Designing a nanobody against a bacterial BFN domain-containing protein

An arginine stands out on the target's strands, a positive charge beside a stretch of isoleucine, valine and proline side chains. The target is a bacterial BFN domain-containing protein, and our binder is a nanobody of 122 residues. Every structure and binding effect here is computed, not measured.

The target sequence: MNVEVELSRIIIDEASDQQVIVLKEKNGARCLPIIIGIVEIMAIERKLKNMSTIRPLTHDLLKNVIKSLGANIEKVVVRDIKNHTYYATIYLNVDGRKIEVDSRPSDAIALAASSTIPLYVADHVFGGE

The starting nanobody: QVQLVESGGGMVQPGGSLRLSCAASGFPLRGYEMSWVRRAPGKGPEWVSTIIGPAGLTYYADSVKGRFTISRDNAKNTLYLQMNSLKPEDTALYYCARGAFSDDDFDDADYWGQGTQVTVSS

Predicted complex (target, then binder):
């Protein structure tokens, strides 16, 4: 079962040089922290702050390519954790045809940031490995 | 019927140690954001430490880094705060909370314990 979530916060952990996003249940209190890279955090922040750039950056370009091929992003699901690595699926619709694309959660969330694209976490992922 | 019950407070001399416990019932700690928050006499609440999610990532206020350690025992469903090198300014009522990741997020906490008193004095 997939649980709808939202981005709750971004944490900069100076002791570990790691950046963390925290996903929180929309209708509950469970939280899922995910370690991501600085490039992905900056992409997420730009979208949340509605900041534009002169030239499209990587996640903007990826979104543009998806749209240019006639696809829409329907949802993002953090579906699994294996060996300390989180796995996500980007769900696309191309003229009624469903396409599932494997992704890192960081990239999938950056694509969905500041949009109406819903985010989900599979229920078992909250329990860990 | 979520419940949080703190224990382990007491009186200790400067430089001493205490270990606080927070017994949780009605939910498993592992999937949640759990925090310690303290309130010193005459002051507002101050965030101390948080442990988040199944991986158990931990974070600390600058005032306690290197001296305090948050942990949990998922089998006993109990949160801990190991407090070392205690100072008089650590004197406070210590609360366990679900949520409350920083001084700005106290309204996001949905459950609080009643607190356990820590007094550091010679």
């Amino acid at each position: 079962m997939n649980v709808e979530v939202e981005l709750s916060r971004i944490i900069i952990d100076e002791a570990s040089d790691q950046q963390v996003i925290v996903l929180k249940e929309k209708n509950g209190a469970r939280c899922l922290p995910i370690i991501i890279g600085i490039v992905e955090i900056m992409a997420i922040e730009r979208k949340l702050k509605n900041m534009s750039t002169i030239r499209p950056l990587t996640h903007d370009l990826l979104k543009n390519v998806i749209k240019s091929l006639g696809a829409n992003i329907e949802k993002v699901v953090v579906r699994d954790i294996k060996n300390h690595t989180y796995y996500a699926t980007i769900y696309l619709n191309v003229d009624g045809r469903k396409i599932e694309v494997d992704s890192r959660p960081s990239d999938a969330i950056a694509l969905a940031a500041s949009s109406t694209i819903p985010l989900y976490v599979a229920d078992h992922v909250f329990g860990g490995e | 019927q979520v419940q949080l019950v703190e224990s382990g407070g007491g009186m200790v001399q400067p430089g001493g140690s205490l270990r606080l416990s927070c017994a949780a019932s009605g939910f498993p700690l592992r999937g949640y954001e759990m925090s310690w928050v303290r309130r010193a006499p005459g002051k507002g609440p101050e965030w101390v430490s948080t442990i988040i999610g199944p991986a158990g990532l931990t974070y600390y206020a600058d005032s306690v880094k290197g001296r305090f350690t948050i942990s949990r025992d998922n089998a006993k469903n109990t949160l801990y705060l190991q407090m070392n090198s205690l100072k008089p300014e650590d004197t406070a009522l210590y609360y366990c909370a679900r949520g409350a990741f920083s001084d700005d997020d106290f309204d996001d906490a949905d459950y609080w314990g009643q607190g356990t008193q820590v007094t550091v004095s010679s």

Numbering runs sequentially along each chain, not by an antibody scheme. That arginine is target Arg9, and at the start it forms salt bridges with binder Glu33 in CDR1 and Asp105 in CDR3. All mutations are in the binder, and each mutant is made from, and compared with, the best design so far.

1. Asp110 in CDR3 only grazes target Ala29. Does the Asp110His mutant bind more tightly than the starting design? No, predicted binding is far weaker, and Asp110 stays. The mutant has no reliable placement on the target, and so faint a contact does not explain so large a loss.

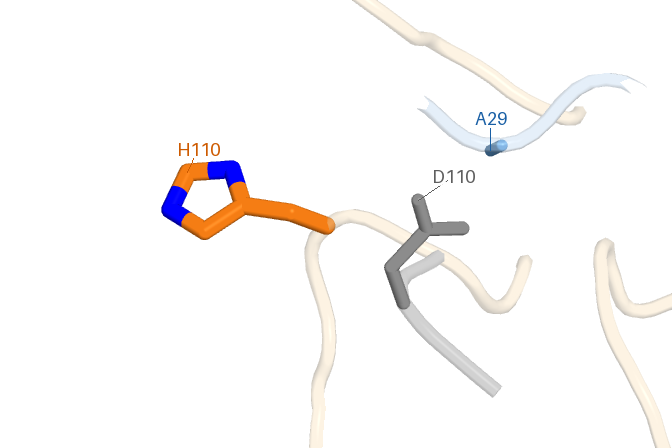
Asp110His laid onto the earlier design's pose near target Ala29, with the old side chain gray, the new one orange and the target blue. These views use one predicted model apiece and draw its polar contacts as dashes; only those that persist from model to model count as bonds in the text.

2. Glu33 in CDR1 pairs with target Arg9, while Ile52 in CDR2 rests on target Pro33. Could Glu33Pro/Ile52Met weaken the interaction? Unlikely; it is predicted to strengthen it, and we carry both mutations forward. The new proline gives up the salt bridge and lies against target Cys31, Met52 spans target Val22, Cys31 and Pro33, and binder Pro54 picks up target Gly127. Broader nonpolar packing may outweigh the lost charge pair, though we cannot credit either mutation alone.

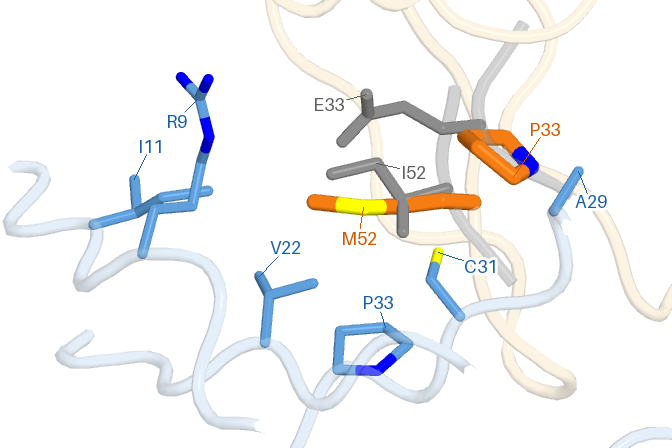
Glu33Pro/Ile52Met with target Arg9, Val22, Cys31 and Pro33.

3. Binder Pro33 now sits against target Cys31, and Asp108 in CDR3 just brushes target Lys24. Is it true or false that Pro33Tyr/Asp108Glu makes a weaker binder? True, it is predicted to be far weaker, and we keep neither change. No dependable binding pose emerges. A tyrosine ring may be too bulky where proline fits, but its effect cannot be separated from that of Glu108.

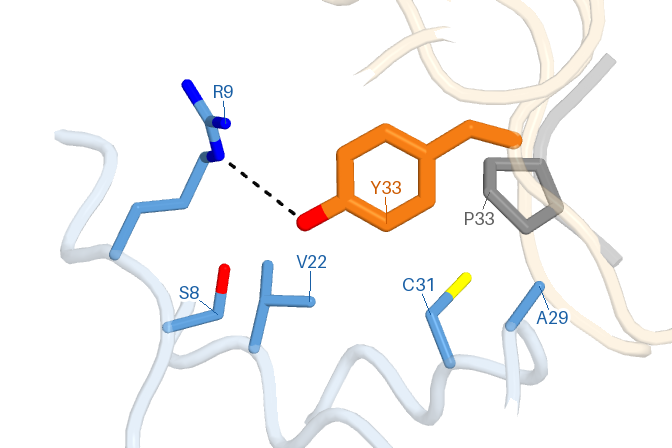
Pro33Tyr with target Arg9, Val22, Ala29 and Cys31.

4. In CDR3, Phe101 leans on target Arg9, and Asp108 has its faint contact with target Lys24. Would Phe101Val/Asp108Gly be a stronger or a weaker candidate? Much weaker, the prediction suggests, so we set it aside. Its position on the target is uncertain. Valine may be too short to cover the arginine, glycine may loosen the loop, or both.

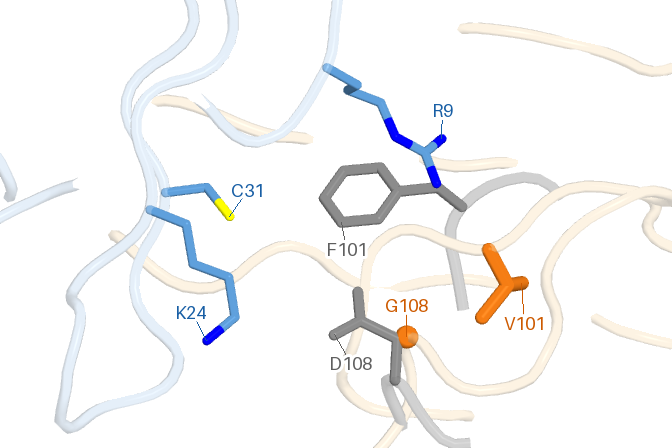
Phe101Val/Asp108Gly with target Arg9, Lys24 and Cys31.

5. Consider the same ring against target Arg9. Does Phe101Leu bind more tightly than the best design so far? No, predicted binding is essentially unchanged, and Phe101 stays. Leucine still meets Arg9, binder Ser102 gains a hydrogen bond to that arginine and Asp105 packs against it, while Met52 loses target Cys31. An aromatic ring seems unnecessary for this contact.

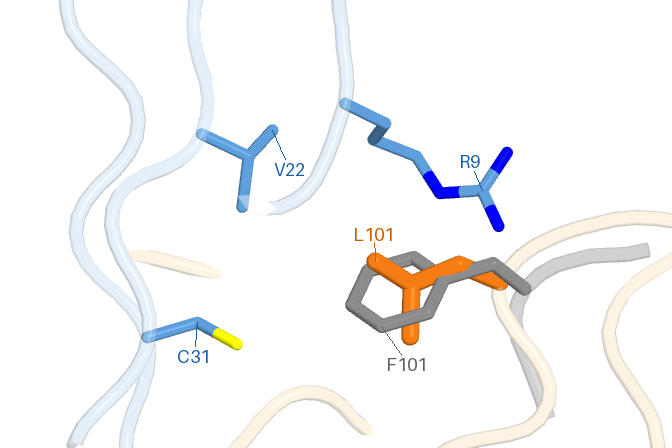
Phe101Leu with target Arg9, Val22 and Cys31.

6. Binder Arg30 in CDR1 lies against target Gly127 and donates a hydrogen bond to its backbone. Could Arg30Ile weaken the interaction? Unlikely; modelled binding is stronger, and Ile30 is carried forward. Isoleucine still covers Gly127, without the hydrogen bond, while binder Met52 loses target Cys31 and binder Pro54 loses Gly127. Glycine leaves the target's backbone exposed, and a stiff nonpolar side chain may cover it at less cost than a flexible, charged one.

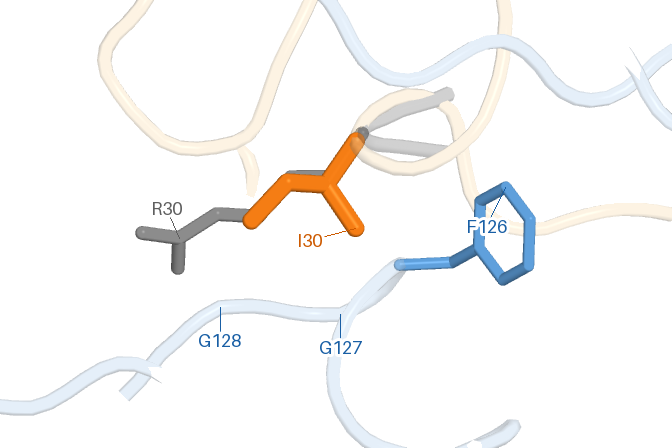
Arg30Ile with target Phe126, Gly127 and Gly128.

7. In CDR2, Pro54 touches target Leu32 and Gly128, and Leu57 nestles among target Val20, Pro33 and Ile35. Is it true that Pro54Ile/Leu57Glu makes a weaker binder? It is, by a large predicted margin, and both mutations are dropped. No convincing complex is found. Burying a carboxylate in that nonpolar patch is probably costly, and removing proline may also reshape the loop.

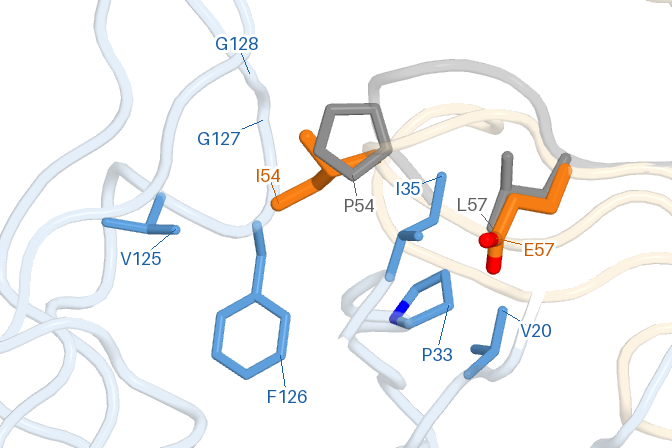
Pro54Ile/Leu57Glu laid onto the earlier design's pose, with target Val20, Pro33, Ile35, Phe126 and Gly128.

8. With Ile30 in place, Phe101 still rests on target Arg9. Would Phe101Leu now be a stronger or a weaker candidate? Neither; it is computed to be about equivalent, so we keep phenylalanine. Leucine makes the same contact, presumably offering the arginine a comparable nonpolar surface.

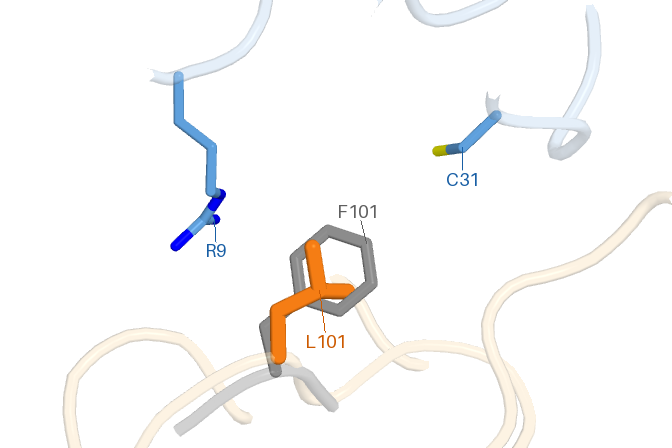
Phe101Leu with target Arg9 and Cys31.

9. Ala55 in CDR2 has no lasting contact with the target. Does Ala55Leu bind more tightly than the best design so far? Yes, it is predicted to, and we adopt it. Leucine reaches target Ile81, His84 and Tyr86, and its neighbor Pro54 gains target Phe126. The longer side chain probably fills a patch of aliphatic and ring surfaces that alanine's methyl group cannot reach.

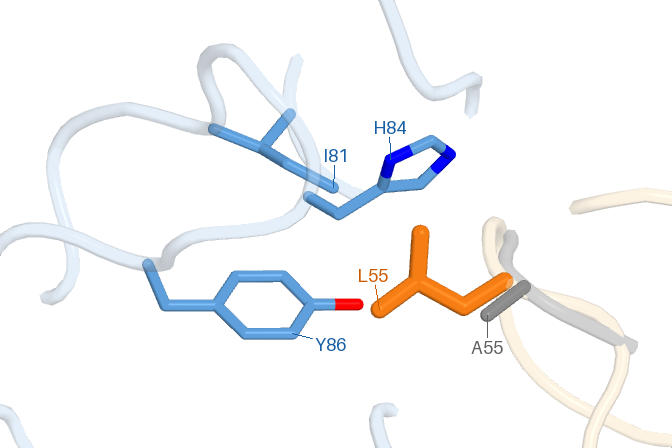
Ala55Leu with target Ile81, His84 and Tyr86.

10. The design now carries Leu55, and Phe101 remains against target Arg9. Could Phe101Leu weaken the interaction here? Unlikely; binding is expected to stay similar, and Phe101 is retained. Leucine keeps the contact, binder Ser102 hydrogen-bonds to Arg9, and binder Asp108 forms a salt bridge with target Lys24. Binder Pro54 also trades target Phe126 for Tyr86. Notice that new polar contacts need not add up to a predicted gain.

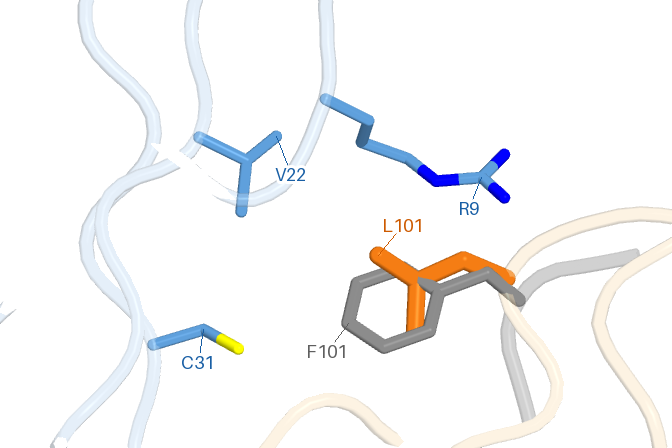
Phe101Leu beside target Arg9, Val22 and Cys31.

11. Asp107 in CDR3 makes no persistent contact with the target. Is it true or false that Asp107Gly makes a weaker binder? False; computed binding barely shifts, and we leave Asp107 in place. Glycine does not engage the target either, which suggests that this side chain contributes little to the interface.

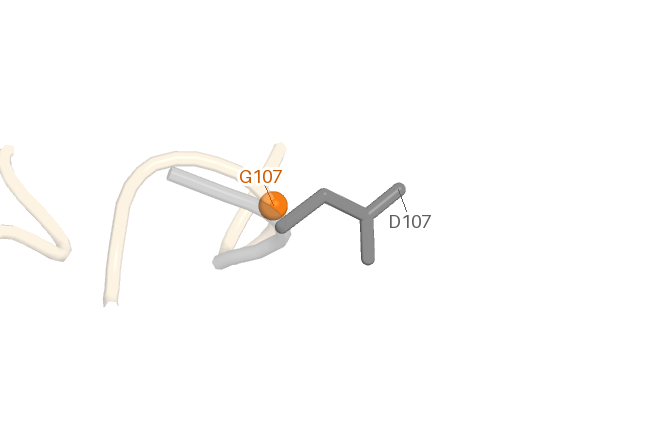
Asp107Gly, with no target residue close enough to draw.

12. Binder Pro33 touches target Cys31, and Leu55 covers target Ile81, His84 and Tyr86. Would Pro33Glu/Leu55Glu be a stronger or a weaker candidate? Weaker, by the prediction, so neither change is kept. Glu33 restores the salt bridge with target Arg9 and still touches Cys31, while Glu55 exchanges leucine's packing for a hydrogen bond to His84. These polar contacts apparently fail to repay the lost nonpolar cover and the cost of stripping water from the charges, though each mutation's share is unknown.

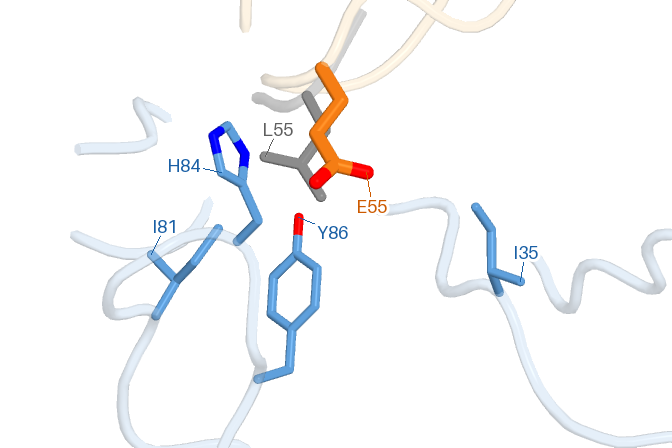
Leu55Glu with target Ile35, Ile81, His84 and Tyr86.

13. Ile30 in CDR1 lies over target Gly127. Does Ile30Ser bind more tightly than the best design so far? No, modelled binding is weaker, and isoleucine stays. Serine only skims target Phe126 and Gly127. Since isoleucine fares better than both long, charged arginine and small, polar serine, nonpolar bulk is probably what this position rewards.

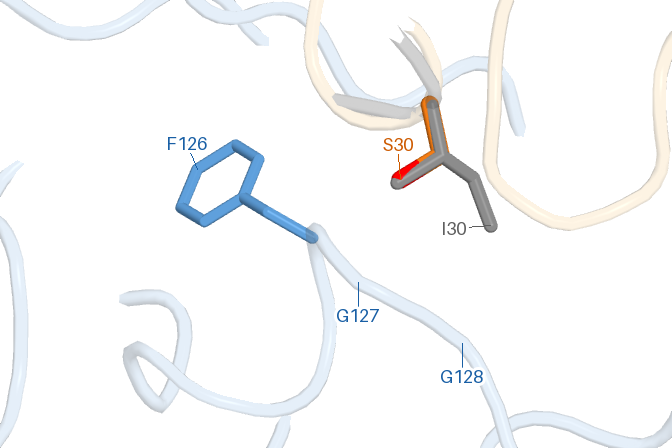
Ile30Ser with target Phe126, Gly127 and Gly128.

14. In CDR2, Pro54 fits against target Leu32, Phe126 and Gly128, and Tyr59 rests on target Ile11. Could Pro54Leu/Tyr59Asn weaken the interaction? Yes, it is predicted to weaken it greatly, and we discard the pair. Leu54 keeps Gly128 but leaves Leu32 and Phe126 for target Ile81, which binder Leu55 loses. Asn59 meets target Glu14 instead of Ile11. Elsewhere, binder Met52 regains target Cys31, Leu57 touches target Asp13, and Thr58 makes a backbone hydrogen bond with Asp13. The loop seems to shift at the expense of its hydrophobic contacts, and either mutation could be responsible.

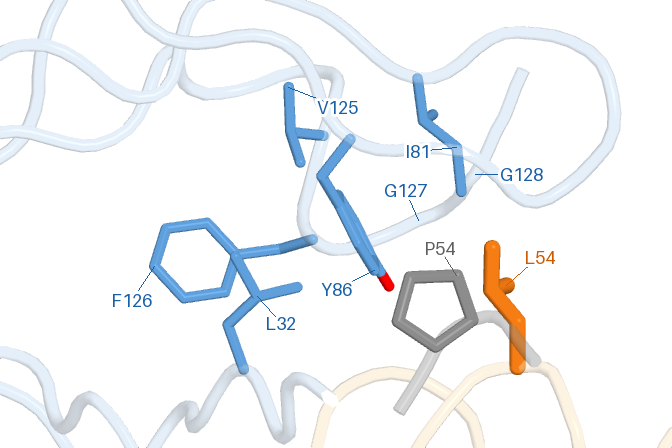
Pro54Leu with target Leu32, Ile81, Tyr86, Phe126 and Gly128.

15. Gly53 in CDR2 makes only glancing contact with target Cys31 and Pro33. Is it true that Gly53Arg makes a weaker binder? Yes, predicted binding falls steeply, and glycine remains. The mutant cannot be placed on the target with confidence. There is probably no room for arginine so near the target's strand, or the loop may need a backbone shape that suits glycine.

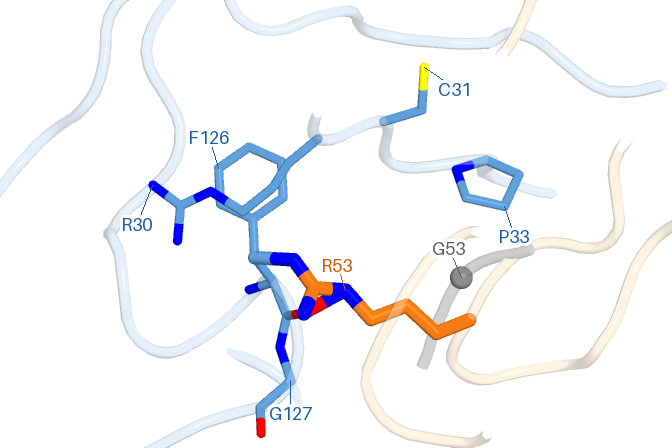
Gly53Arg with target Arg30, Cys31, Pro33 and Phe126.

16. Leu29 in CDR1 has no regular contact with the target. Would Leu29Ile be a stronger or a weaker candidate? Neither; the two are predicted to be about equal, and Leu29 stays. Isoleucine gains no steady contact, so this conservative swap likely leaves the binding surface as it is.

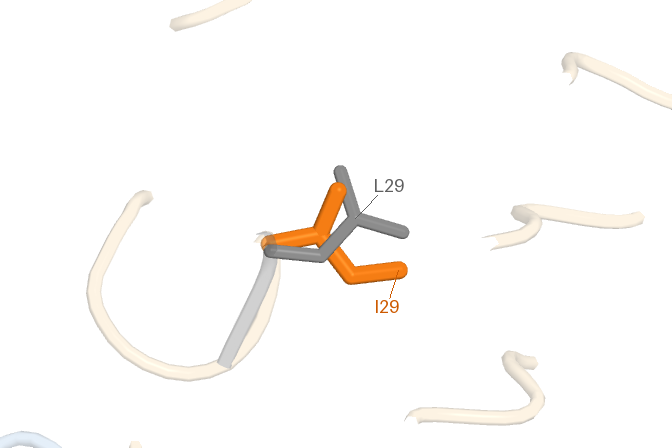
Leu29Ile, with no target residue near enough to show.

17. Phe106 in CDR3 does not consistently touch the target. Does Phe106Leu bind more tightly than the best design so far? No, computed binding is essentially the same, and we retain Phe106. Leucine finds no lasting partner, although binder Phe101 gains target Val22. The ring at position 106 appears to matter little here.

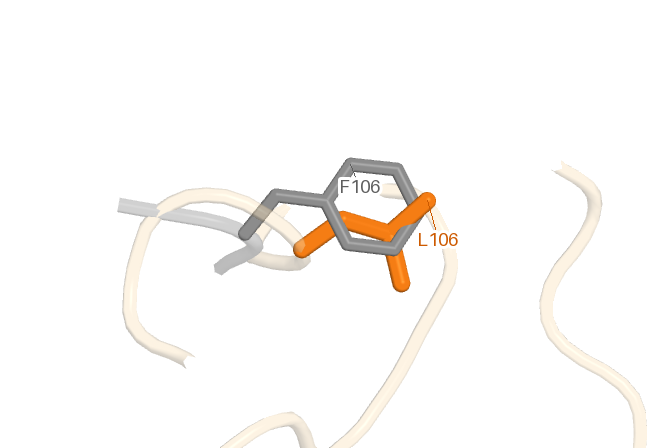
Phe106Leu, with no target residue within drawing distance.

18. Binder Gly31 in CDR1 shares a backbone-to-backbone hydrogen bond with target Cys31. Could Gly31Asn weaken the interaction? Yes, it is expected to weaken it severely, and glycine is kept. Asparagine lies against target Arg30 and Phe126, the backbone bond disappears, and binder Pro54 loses Phe126. The added side chain probably props the two backbones apart.

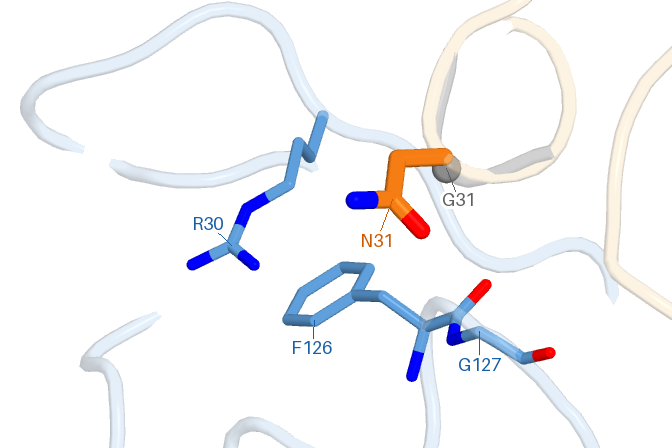
Gly31Asn with target Arg30, Phe126 and Gly127.

The best design overall is mutant 9, which carries Arg30Ile/Glu33Pro/Ile52Met/Ala55Leu. It is predicted to bind far better than the starting nanobody, and its interface is modelled with confidence.

Its sequence: QVQLVESGGGMVQPGGSLRLSCAASGFPLIGYPMSWVRRAPGKGPEWVSTIMGPLGLTYYADSVKGRFTISRDNAKNTLYLQMNSLKPEDTALYYCARGAFSDDDFDDADYWGQGTQVTVSS

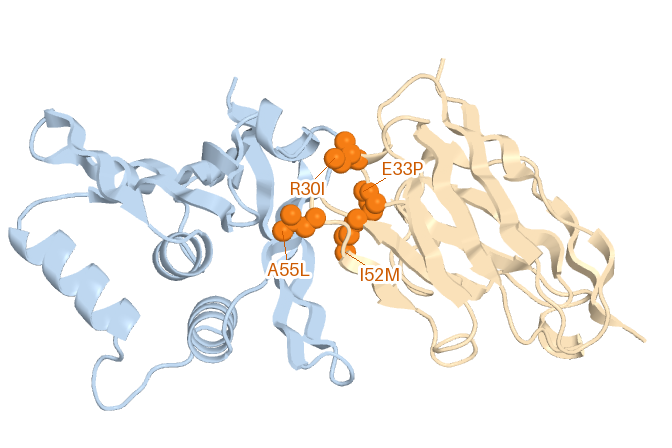
The whole final complex, with the target pale blue, the binder pale orange and the side chains that differ from the start as orange spheres.

What, then, does this target want from a binder? The predictions favor close nonpolar packing around a backbone hydrogen bond. In CDR1, that means a bulky hydrophobic residue such as Ile30 over target Gly127, Gly31 bonded to the backbone of target Cys31, and Tyr32 against target Ala29 and Arg30. Compact binder Pro33 on target Cys31 and flexible Met52 on target Pro33 are favored as a pair.

Further along CDR2, the predictions favor a leucine-sized hydrophobe at position 55 to reach target Ile81, His84 and Tyr86. They also favor keeping Pro54 against target Leu32, Phe126 and Gly128, Leu57 among target Val20, Pro33 and Ile35, and Tyr59 on target Ile11, although the evidence for these comes from paired mutations. In CDR3, Asp105 supplies the salt bridge to target Arg9, and either phenylalanine or leucine at position 101 can lie against that arginine.

The predictions argue against putting sizeable side chains in place of binder Gly31 or Gly53, shrinking position 30 to serine, or replacing Asp110 with histidine. Less certainly, since each comes with another change, they disfavor glutamate at 55 or 57, tyrosine at 33 and valine at 101. Above all, they give no encouragement to trading a snug nonpolar contact for an extra hydrogen bond or salt bridge.